Nanobody design against a MoaD/ThiS family protein

The target is a MoaD/ThiS family protein from a Chloroflexota bacterium, with the sequence: MQLYLGGHLNWYEPCKRGWITVPLAETTPLAAVLARLGVPASEVAIVTINRRVVALQDARVSDGDTVELYPPIGGG

The starting nanobody, numbered sequentially along its chain, is: QVQLQESGGGTVQPGGSLKLSCSAAPEFLRSMDDVGWFRQAPGQEREFVAGIHLGSGYTYYADSVKGRFTISRDNAMNAVYLQMNSVKAEDTAVYYCAALKEYYDDDYPSNENYWGQGTQVTVSS

Structure prediction before any mutation:
Amino acid sequence: MQLYLGGHLNWYEPCKRGWITVPLAETTPLAAVLARLGVPASEVAIVTINRRVVALQDARVSDGDTVELYPPIGGG
Amino acid sequence: QVQLQESGGGTVQPGGSLKLSCSAAPEFLRSMDDVGWFRQAPGQEREFVAGIHLGSGYTYYADSVKGRFTISRDNAMNAVYLQMNSVKAEDTAVYYCAALKEYYDDDYPSNENYWGQGTQVTVSS
Repeated sequence: MQLYLGGHLNWYEPCKRGWITVPLAETTPLAAVLARLGVPASEVAIVTINRRVVALQDARVSDGDTVELYPPIGGG
Repeated sequence: QVQLQESGGGTVQPGGSLKLSCSAAPEFLRSMDDVGWFRQAPGQEREFVAGIHLGSGYTYYADSVKGRFTISRDNAMNAVYLQMNSVKAEDTAVYYCAALKEYYDDDYPSNENYWGQGTQVTVSS
């Protein structure tokens, strides 16, 4: 999937880029992906999957998805 | 050339204090969304230390420094500071200033990070 780490969320991820590519072998809960990347779920306020807003707890992502995350503050 | 410039590094004893500064031209900092501090010890990846959202003044910290370090900014937006108190041996690292700008053009969002050259902090035990 293609993942946007909005605002300071990219500061938690090692490459520190807004857009990163996260390879997924299967449909995966987004919360599990964030844990792997070191991004605190508590700092994610808005999630979109393919331009549709979803709740983080309900978010499941697959390879080929475009996903955007934004914090409560500093999202722009 | 260099848009962010760190200063204030040096040697400090455990339990001591040190204040780091990150300077930039005012128009540069006024265009940024966030400014922060990172650090890198030898053989380690650069890790987040502290940040401030310039528009709101909201500050945030890595767990390892909470209660010991304080990030602040000057009112003219010429500099951002890191007050390091109660320092420990594990705080020894090169400290980098970072700035973040987000872009919301007609298409997808993007962002950009700017980095200083770093300043060495050594806690000698």

All structures and changes in binding described here are predicted, not measured.

1. The first candidate combines G36->Q in CDR1 with P109->K in CDR3. G36 only grazes target W11, while P109 rests against the target's strand residues Y4, W19 and E68 and makes a backbone hydrogen bond to W19. The pair is a predicted regression from the starting design, which remains the incumbent, the best design so far. No reliable binding mode emerges. Glutamine may crowd W11, or lysine may suit the largely aromatic patch poorly, but the two effects cannot be separated.

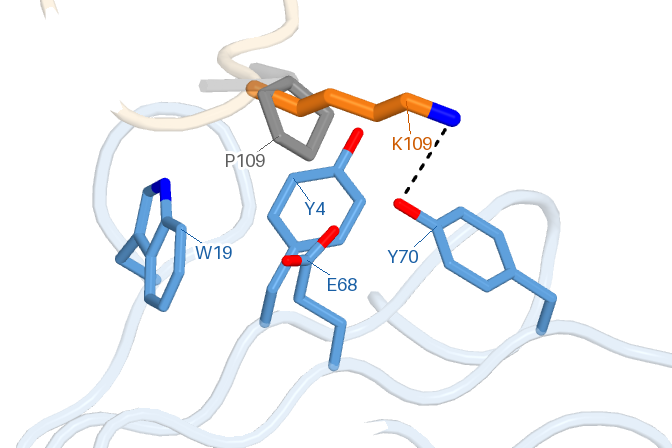
P109->K beside target Y4, W19, E68 and Y70, with the old side chain in gray, the new one in orange and target residues in blue. Here and below, any dashes link polar atoms that lie close in one sampled model; the text follows the consensus of the predictions, so the two can differ.

2. G55->S alters a CDR2 residue with no persistent contact with the target. The variant's affinity is estimated to be close to the incumbent's, and the change is not kept. Serine also stays clear, although binder S56 and Y58 pick up G74 and G75 in the target's tail. Those contacts seem to add little.

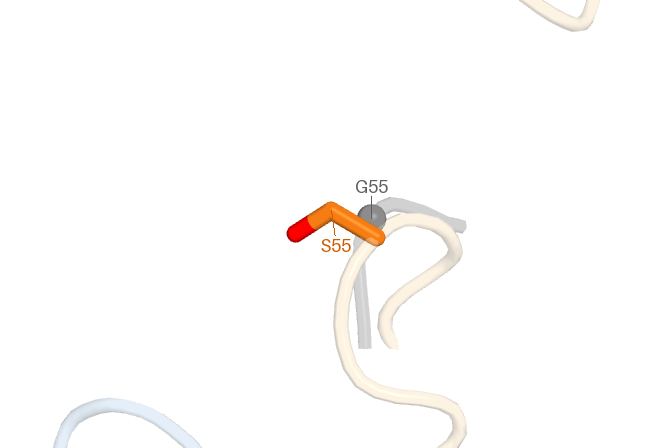
G55->S, with no target residue near enough to be drawn.

3. Next come S56->A in CDR2 with L100->V and N113->G in CDR3. S56 brushes target I73, L100 lies against target G7, H8 and W11, and N113 hydrogen-bonds to target N10, W11 and the K16 backbone. Predicted binding is impaired, and the starting design stands. The complex cannot be placed with confidence. Shortening two side chains around W11 plausibly loosens the hold on its helix, though no single change can be blamed.

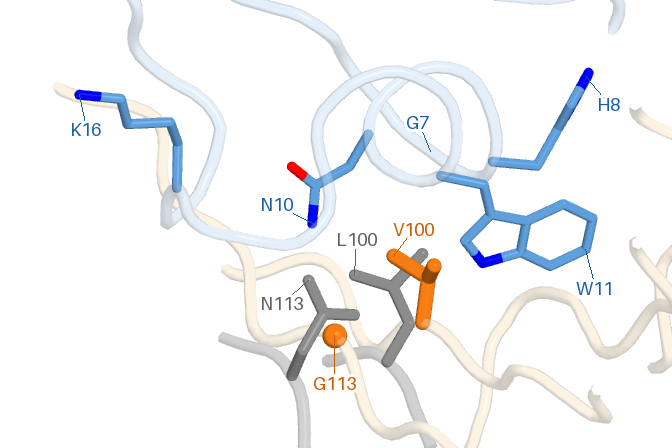
L100->V and N113->G near target G7, H8, N10, W11 and K16.

4. S110->Y replaces a CDR3 serine that meets target Y4 through a backbone hydrogen bond. The change is predicted to help binding, and this candidate becomes the incumbent. The tyrosine lies against R17 in a target loop, while binder N111 gains a backbone-to-backbone hydrogen bond with R17 and binder E112 a salt bridge to it. Contacts with target K16 and R51 are lost. An aromatic ring is a good partner for arginine's flat, charged group, and recruiting R17 probably outweighs the losses.

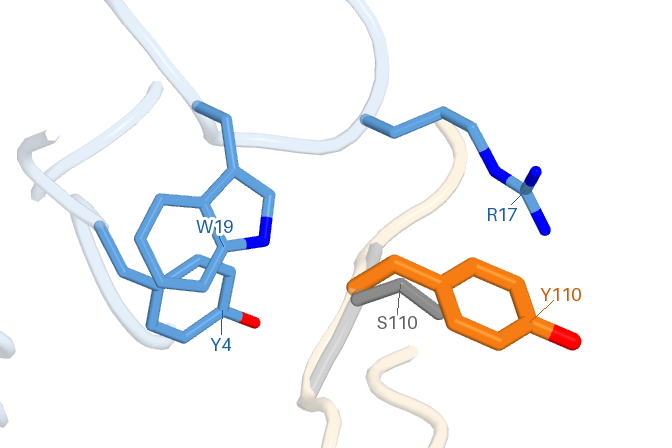
S110->Y with target Y4, R17 and W19.

5. Y108->L changes a CDR3 residue that now leans on target W19. Against this target, the leucine version is predicted to be level with the incumbent, and it is not adopted. Leucine keeps the W19 contact, suggesting that nonpolar surface is enough here and a ring is optional.

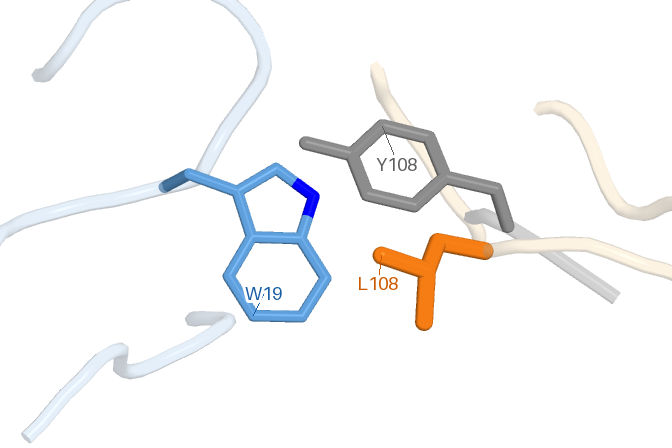
Y108->L beside target W19.

6. Y108->F removes just the hydroxyl from the same tyrosine on target W19. Estimated affinity is close to the incumbent's, so Y108 stays. Phenylalanine also sits against W19, and the hydroxyl appears to contribute little.

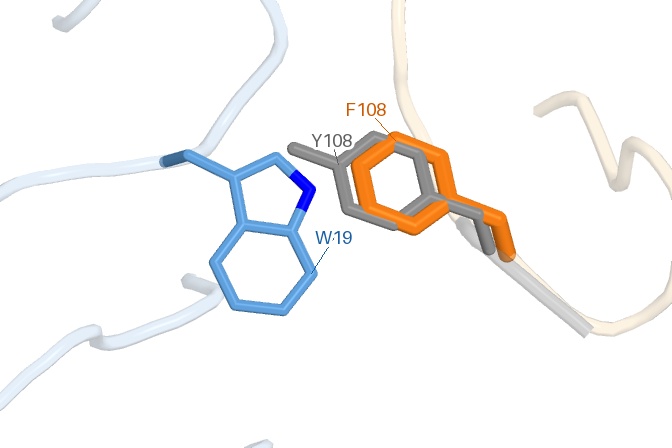
Y108->F beside target W19.

7. Y60->F makes the same substitution in CDR2, where the ring contacts the target's helical residues H8 and W11. In the prediction, binding is impaired, and the change is dropped. Phenylalanine touches the same residues as tyrosine, so the contacts do not explain the decline.

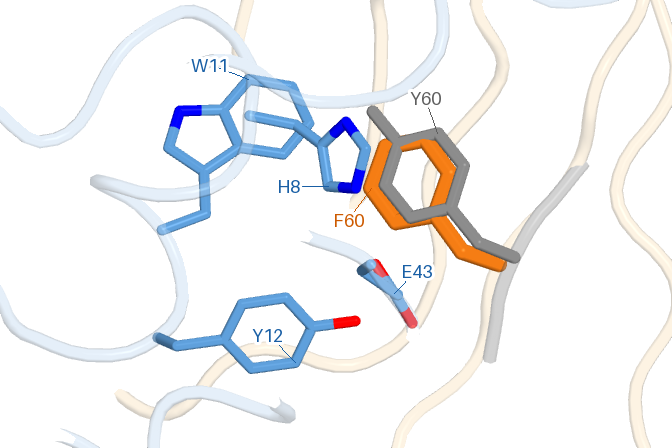
Y60->F near target H8, W11, Y12 and E43.

8. N111->E puts a charge in CDR3. The asparagine hydrogen-bonds to target Y4 and the backbones of L5, R17 and G18, and rests on N10. The change is predicted to hinder binding severely and is rejected. Glutamate bonds to target Y4, N10 and the G7 backbone, but the bonds to L5, R17 and G18 go, and binder Y110 and E112 both lose R17. Asparagine's amide can donate and accept hydrogen bonds, whereas the longer carboxylate only accepts, probably a poor match for a site lined with backbone groups.

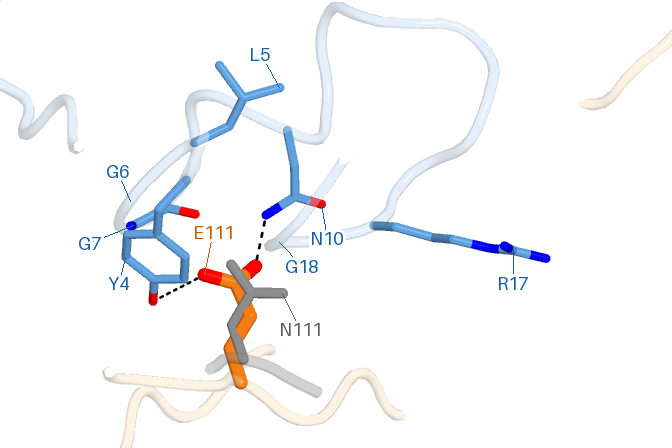
N111->E among target Y4, L5, G7, N10, R17 and G18.

9. P109->F replaces the proline that sits against target Y4 and W19 and bonds to W19 through its backbone. The result is a predicted improvement and becomes the incumbent. Phenylalanine keeps the backbone bond and spans target Y4 and Y70. Binder Y110 now reaches W19, Y108 regains R51 and Y103 hydrogen-bonds to R17, although the E112 salt bridge and a few other contacts disappear. The gain may come from better coverage of the target's aromatic strand surface, from the loop resettling without proline, or from both.

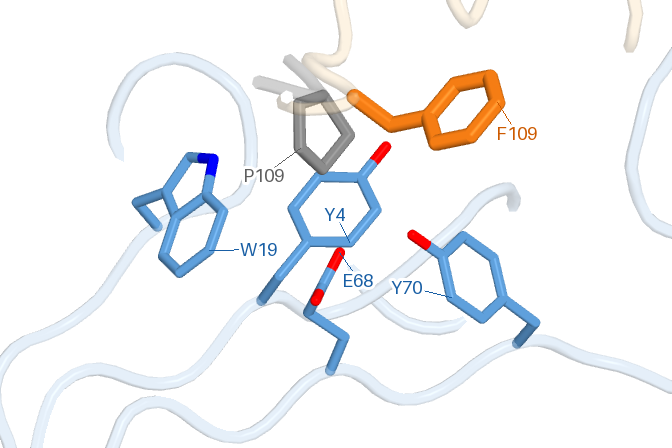
P109->F with target Y4, W19, E68 and Y70.

10. Y60->F returns, now alongside F109, with the tyrosine still against target H8 and W11. This time affinity is estimated to be about that of the incumbent, which stays. The ring contacts again survive. They do not show why the earlier penalty has gone, but the effect of this hydroxyl may depend on the rest of the binder.

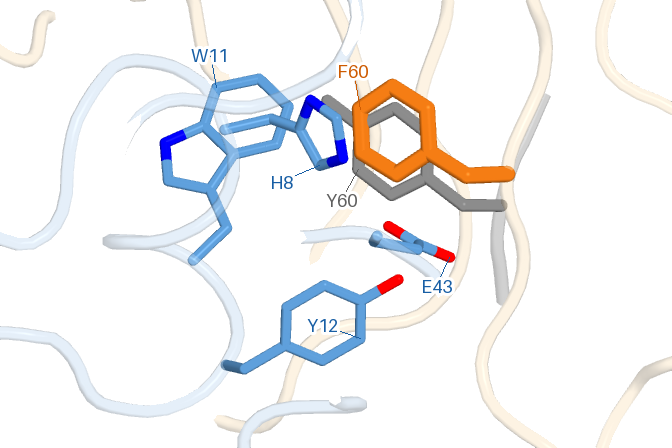
Y60->F in the F109 background, near target H8, W11, Y12 and E43.

11. This candidate carries V35->W in CDR1, Y60->S in CDR2 and E102->V in CDR3. V35 is at the fringe of target W11, Y60 covers target H8 and W11, and E102 lies on target Y4 and hydrogen-bonds to it and the G7 backbone. Modelled binding is badly impaired, and all three are discarded. There is no dependable complex to inspect. Added bulk near W11, removal of a ring from the helix and loss of polar contacts are all possible causes.

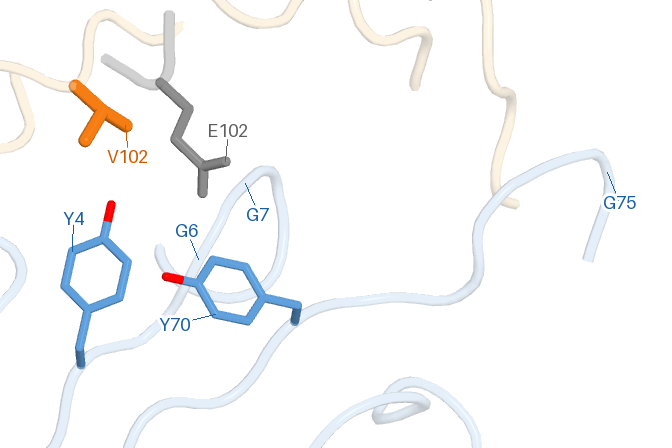
E102->V near target Y4, G6, G7, Y70 and G75.

12. Y58->F and Y60->F in CDR2 are joined by N113->T in CDR3. Y58 contacts target I73, Y60 contacts target H8 and W11, and N113 hydrogen-bonds to target N10 and W11. Together they are predicted to help binding, giving a new incumbent. Both phenylalanines keep their partners. T113 gives up N10 but still bonds to W11 and now also presses against it, while binder N111 shifts its packing from Y4 to N10 and loses a bond to G7. A less polar surround may suit W11 and I73. Since Y60->F alone was neutral in this background, the gain probably involves one or both of the others.

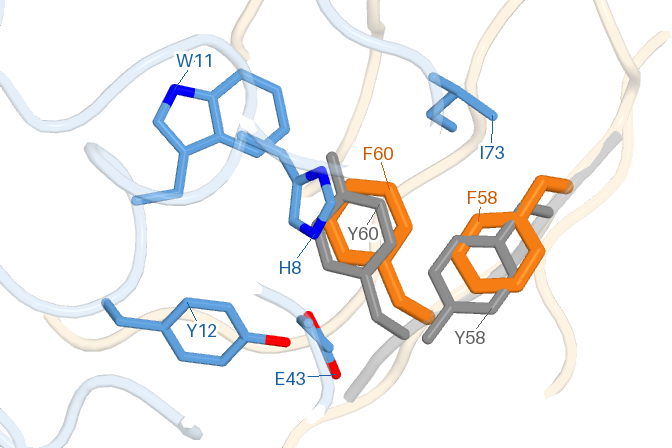
Y58->F and Y60->F near target H8, W11, Y12, E43 and I73.

13. E102->M and F109->T both fall in CDR3. E102 hydrogen-bonds to target Y4 and the G7 and G75 backbones, and F109 spans target Y4 and Y70. The pair brings no predicted change from the incumbent and is not kept. Methionine makes nonpolar contacts with target G6, G7 and I73, and threonine retains Y4, Y70 and the backbone bond to W19. Binder N111 gains contacts as Y108 and Y110 lose some. Neither the glutamate nor the ring seems indispensable, although opposing effects could be cancelling.

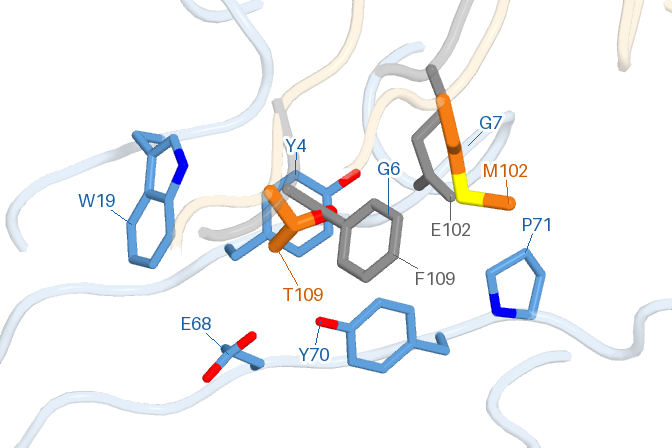
E102->M and F109->T near target Y4, G6, G7, W19 and Y70.

14. D34->N in CDR1 comes with A99->V and N111->I in CDR3. D34 lies against target W11 and A99 skims it, while N111 hydrogen-bonds to target Y4, N10 and the L5, R17 and G18 backbones. Affinity is estimated to be far below the incumbent's, and the candidate is dropped. It finds no convincing position on the target. Isoleucine's side chain cannot hydrogen-bond, which makes it a natural suspect after the glutamate result, but the other changes may contribute.

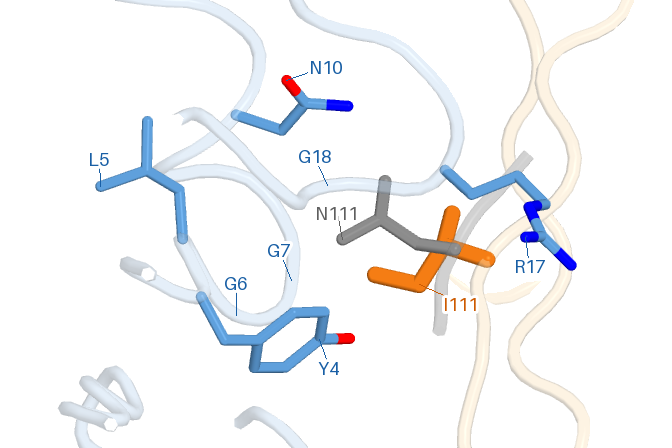
N111->I, laid onto the earlier design's pose, among target Y4, L5, G7, N10, R17 and G18.

15. Y103->W enlarges a CDR3 residue that in the incumbent only just reaches target R17. Binding is computed to be weaker, so tyrosine stays. Tryptophan makes fuller contact with R17, which does not account for the decline. More contact with this arginine is apparently not enough in itself.

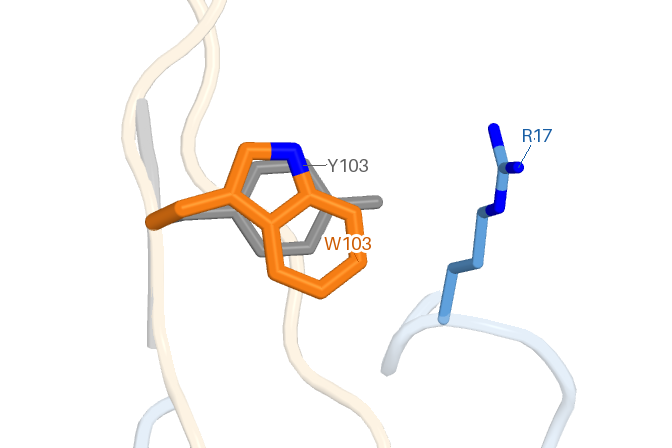
Y103->W beside target R17.

16. Y108->W enlarges the residue that rests on target W19 and R51 and hydrogen-bonds to R51. For this binder the change is predicted to be neutral, and it is not carried forward. The indole extends to target T66 and E68 but loses the hydrogen bond. As with leucine and phenylalanine, covering W19 may be most of what this position needs to do.

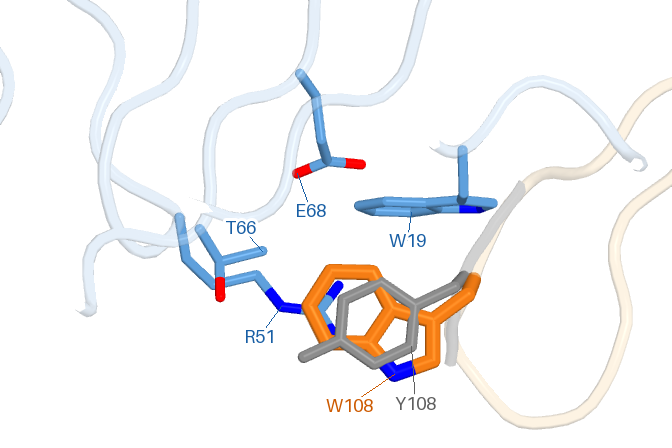
Y108->W with target W19, R51, T66 and E68.

17. H53->N in CDR2 is paired with E102->S in CDR3. H53 lies on target I73 and bonds to its backbone, while E102 bonds to target Y4 and the G7 and G75 backbones. The pair is a predicted improvement and takes over as incumbent. Both new residues make only glancing contact, N53 with target G74 and S102 with Y4 and G7. Binder N111 gains packing against Y4 and R17 and a bond to the G7 backbone, while Y110 loses its backbone bond to Y4 and T113 its packing on W11. Removing a partly buried charge may help, but N111 made the same gains with M102 for no net benefit, and neither change is isolated.

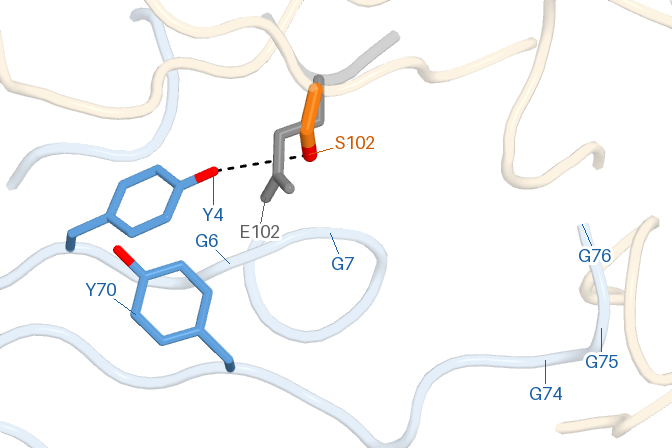
E102->S near target Y4, G6, G7, Y70 and the G74 to G76 tail.

18. G36->A in CDR1 accompanies Y108->N and F109->Y in CDR3. G36 is at the edge of target W11, Y108 covers target W19 and R51, and F109 lies across target Y4 and Y70. Estimated affinity falls far below the incumbent's, and the changes are rejected. No trustworthy arrangement of the complex results. Asparagine lacks the nonpolar surface shared by the residues tolerated at 108, and both candidates that add a side chain at 36 lose their pose, but the cause remains open.

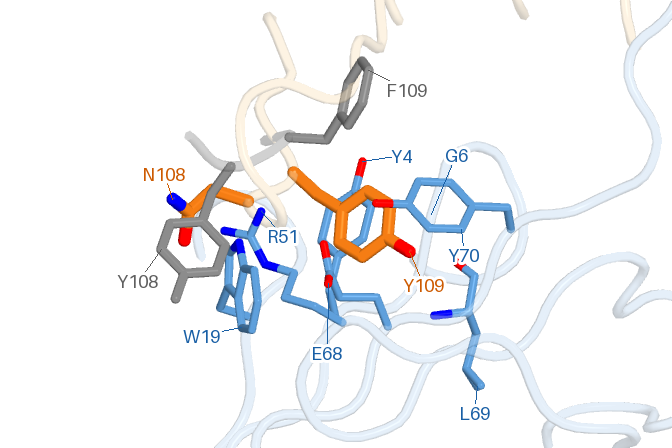
F109->Y and Y108->N, laid onto the earlier design's pose, near target Y4, W19, R51, E68 and Y70.

The best design overall is candidate 17, which carries H53->N, Y58->F, Y60->F, E102->S, P109->F, S110->Y and N113->T. Its interface is modelled with confidence, and it is predicted to bind far better than the starting nanobody.

Its sequence is: QVQLQESGGGTVQPGGSLKLSCSAAPEFLRSMDDVGWFRQAPGQEREFVAGINLGSGFTFYADSVKGRFTISRDNAMNAVYLQMNSVKAEDTAVYYCAALKSYYDDDYFYNETYWGQGTQVTVSS

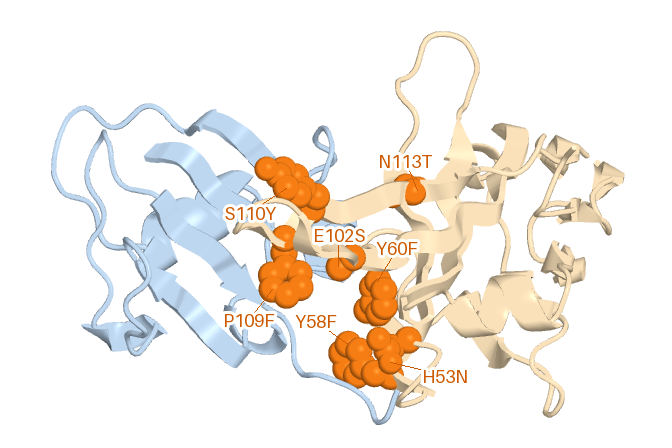
The final complex, with the target in pale blue, the binder in pale orange and side chains that differ from the start as orange spheres.

The predictions favor a binder that encloses the target's helical W11 while laying CDR3 across the neighboring strands and the R17 loop. Binder D34, F38, F48, F60, A98 and L100 surround W11, making a mostly nonpolar pocket. An aromatic ring at 60 and leucine at 100 are the safer choices there, and positions 35, 36 and 99 are best left as they are, though the evidence against altering them comes only from combined changes.

In CDR3, the predictions favor asparagine at 111, where a short, neutral amide bonds to target Y4, N10 and the nearby backbone. Glutamate is to be avoided there, and probably isoleucine too. Tyrosine at 110 against target R17 and phenylalanine at 109 across target Y4 and Y70 each improve predicted binding as single changes. Position 108 accepts a range of sizeable hydrophobic side chains over target W19, while 103 does better with tyrosine than tryptophan. Serine at 102 with asparagine at 53 is favored as a pair, and phenylalanines at 58 and 60 with threonine at 113 as a set. Extra bulk or contact alone, whether at 103, at 108 or along the target's glycine tail, brings no predicted gain.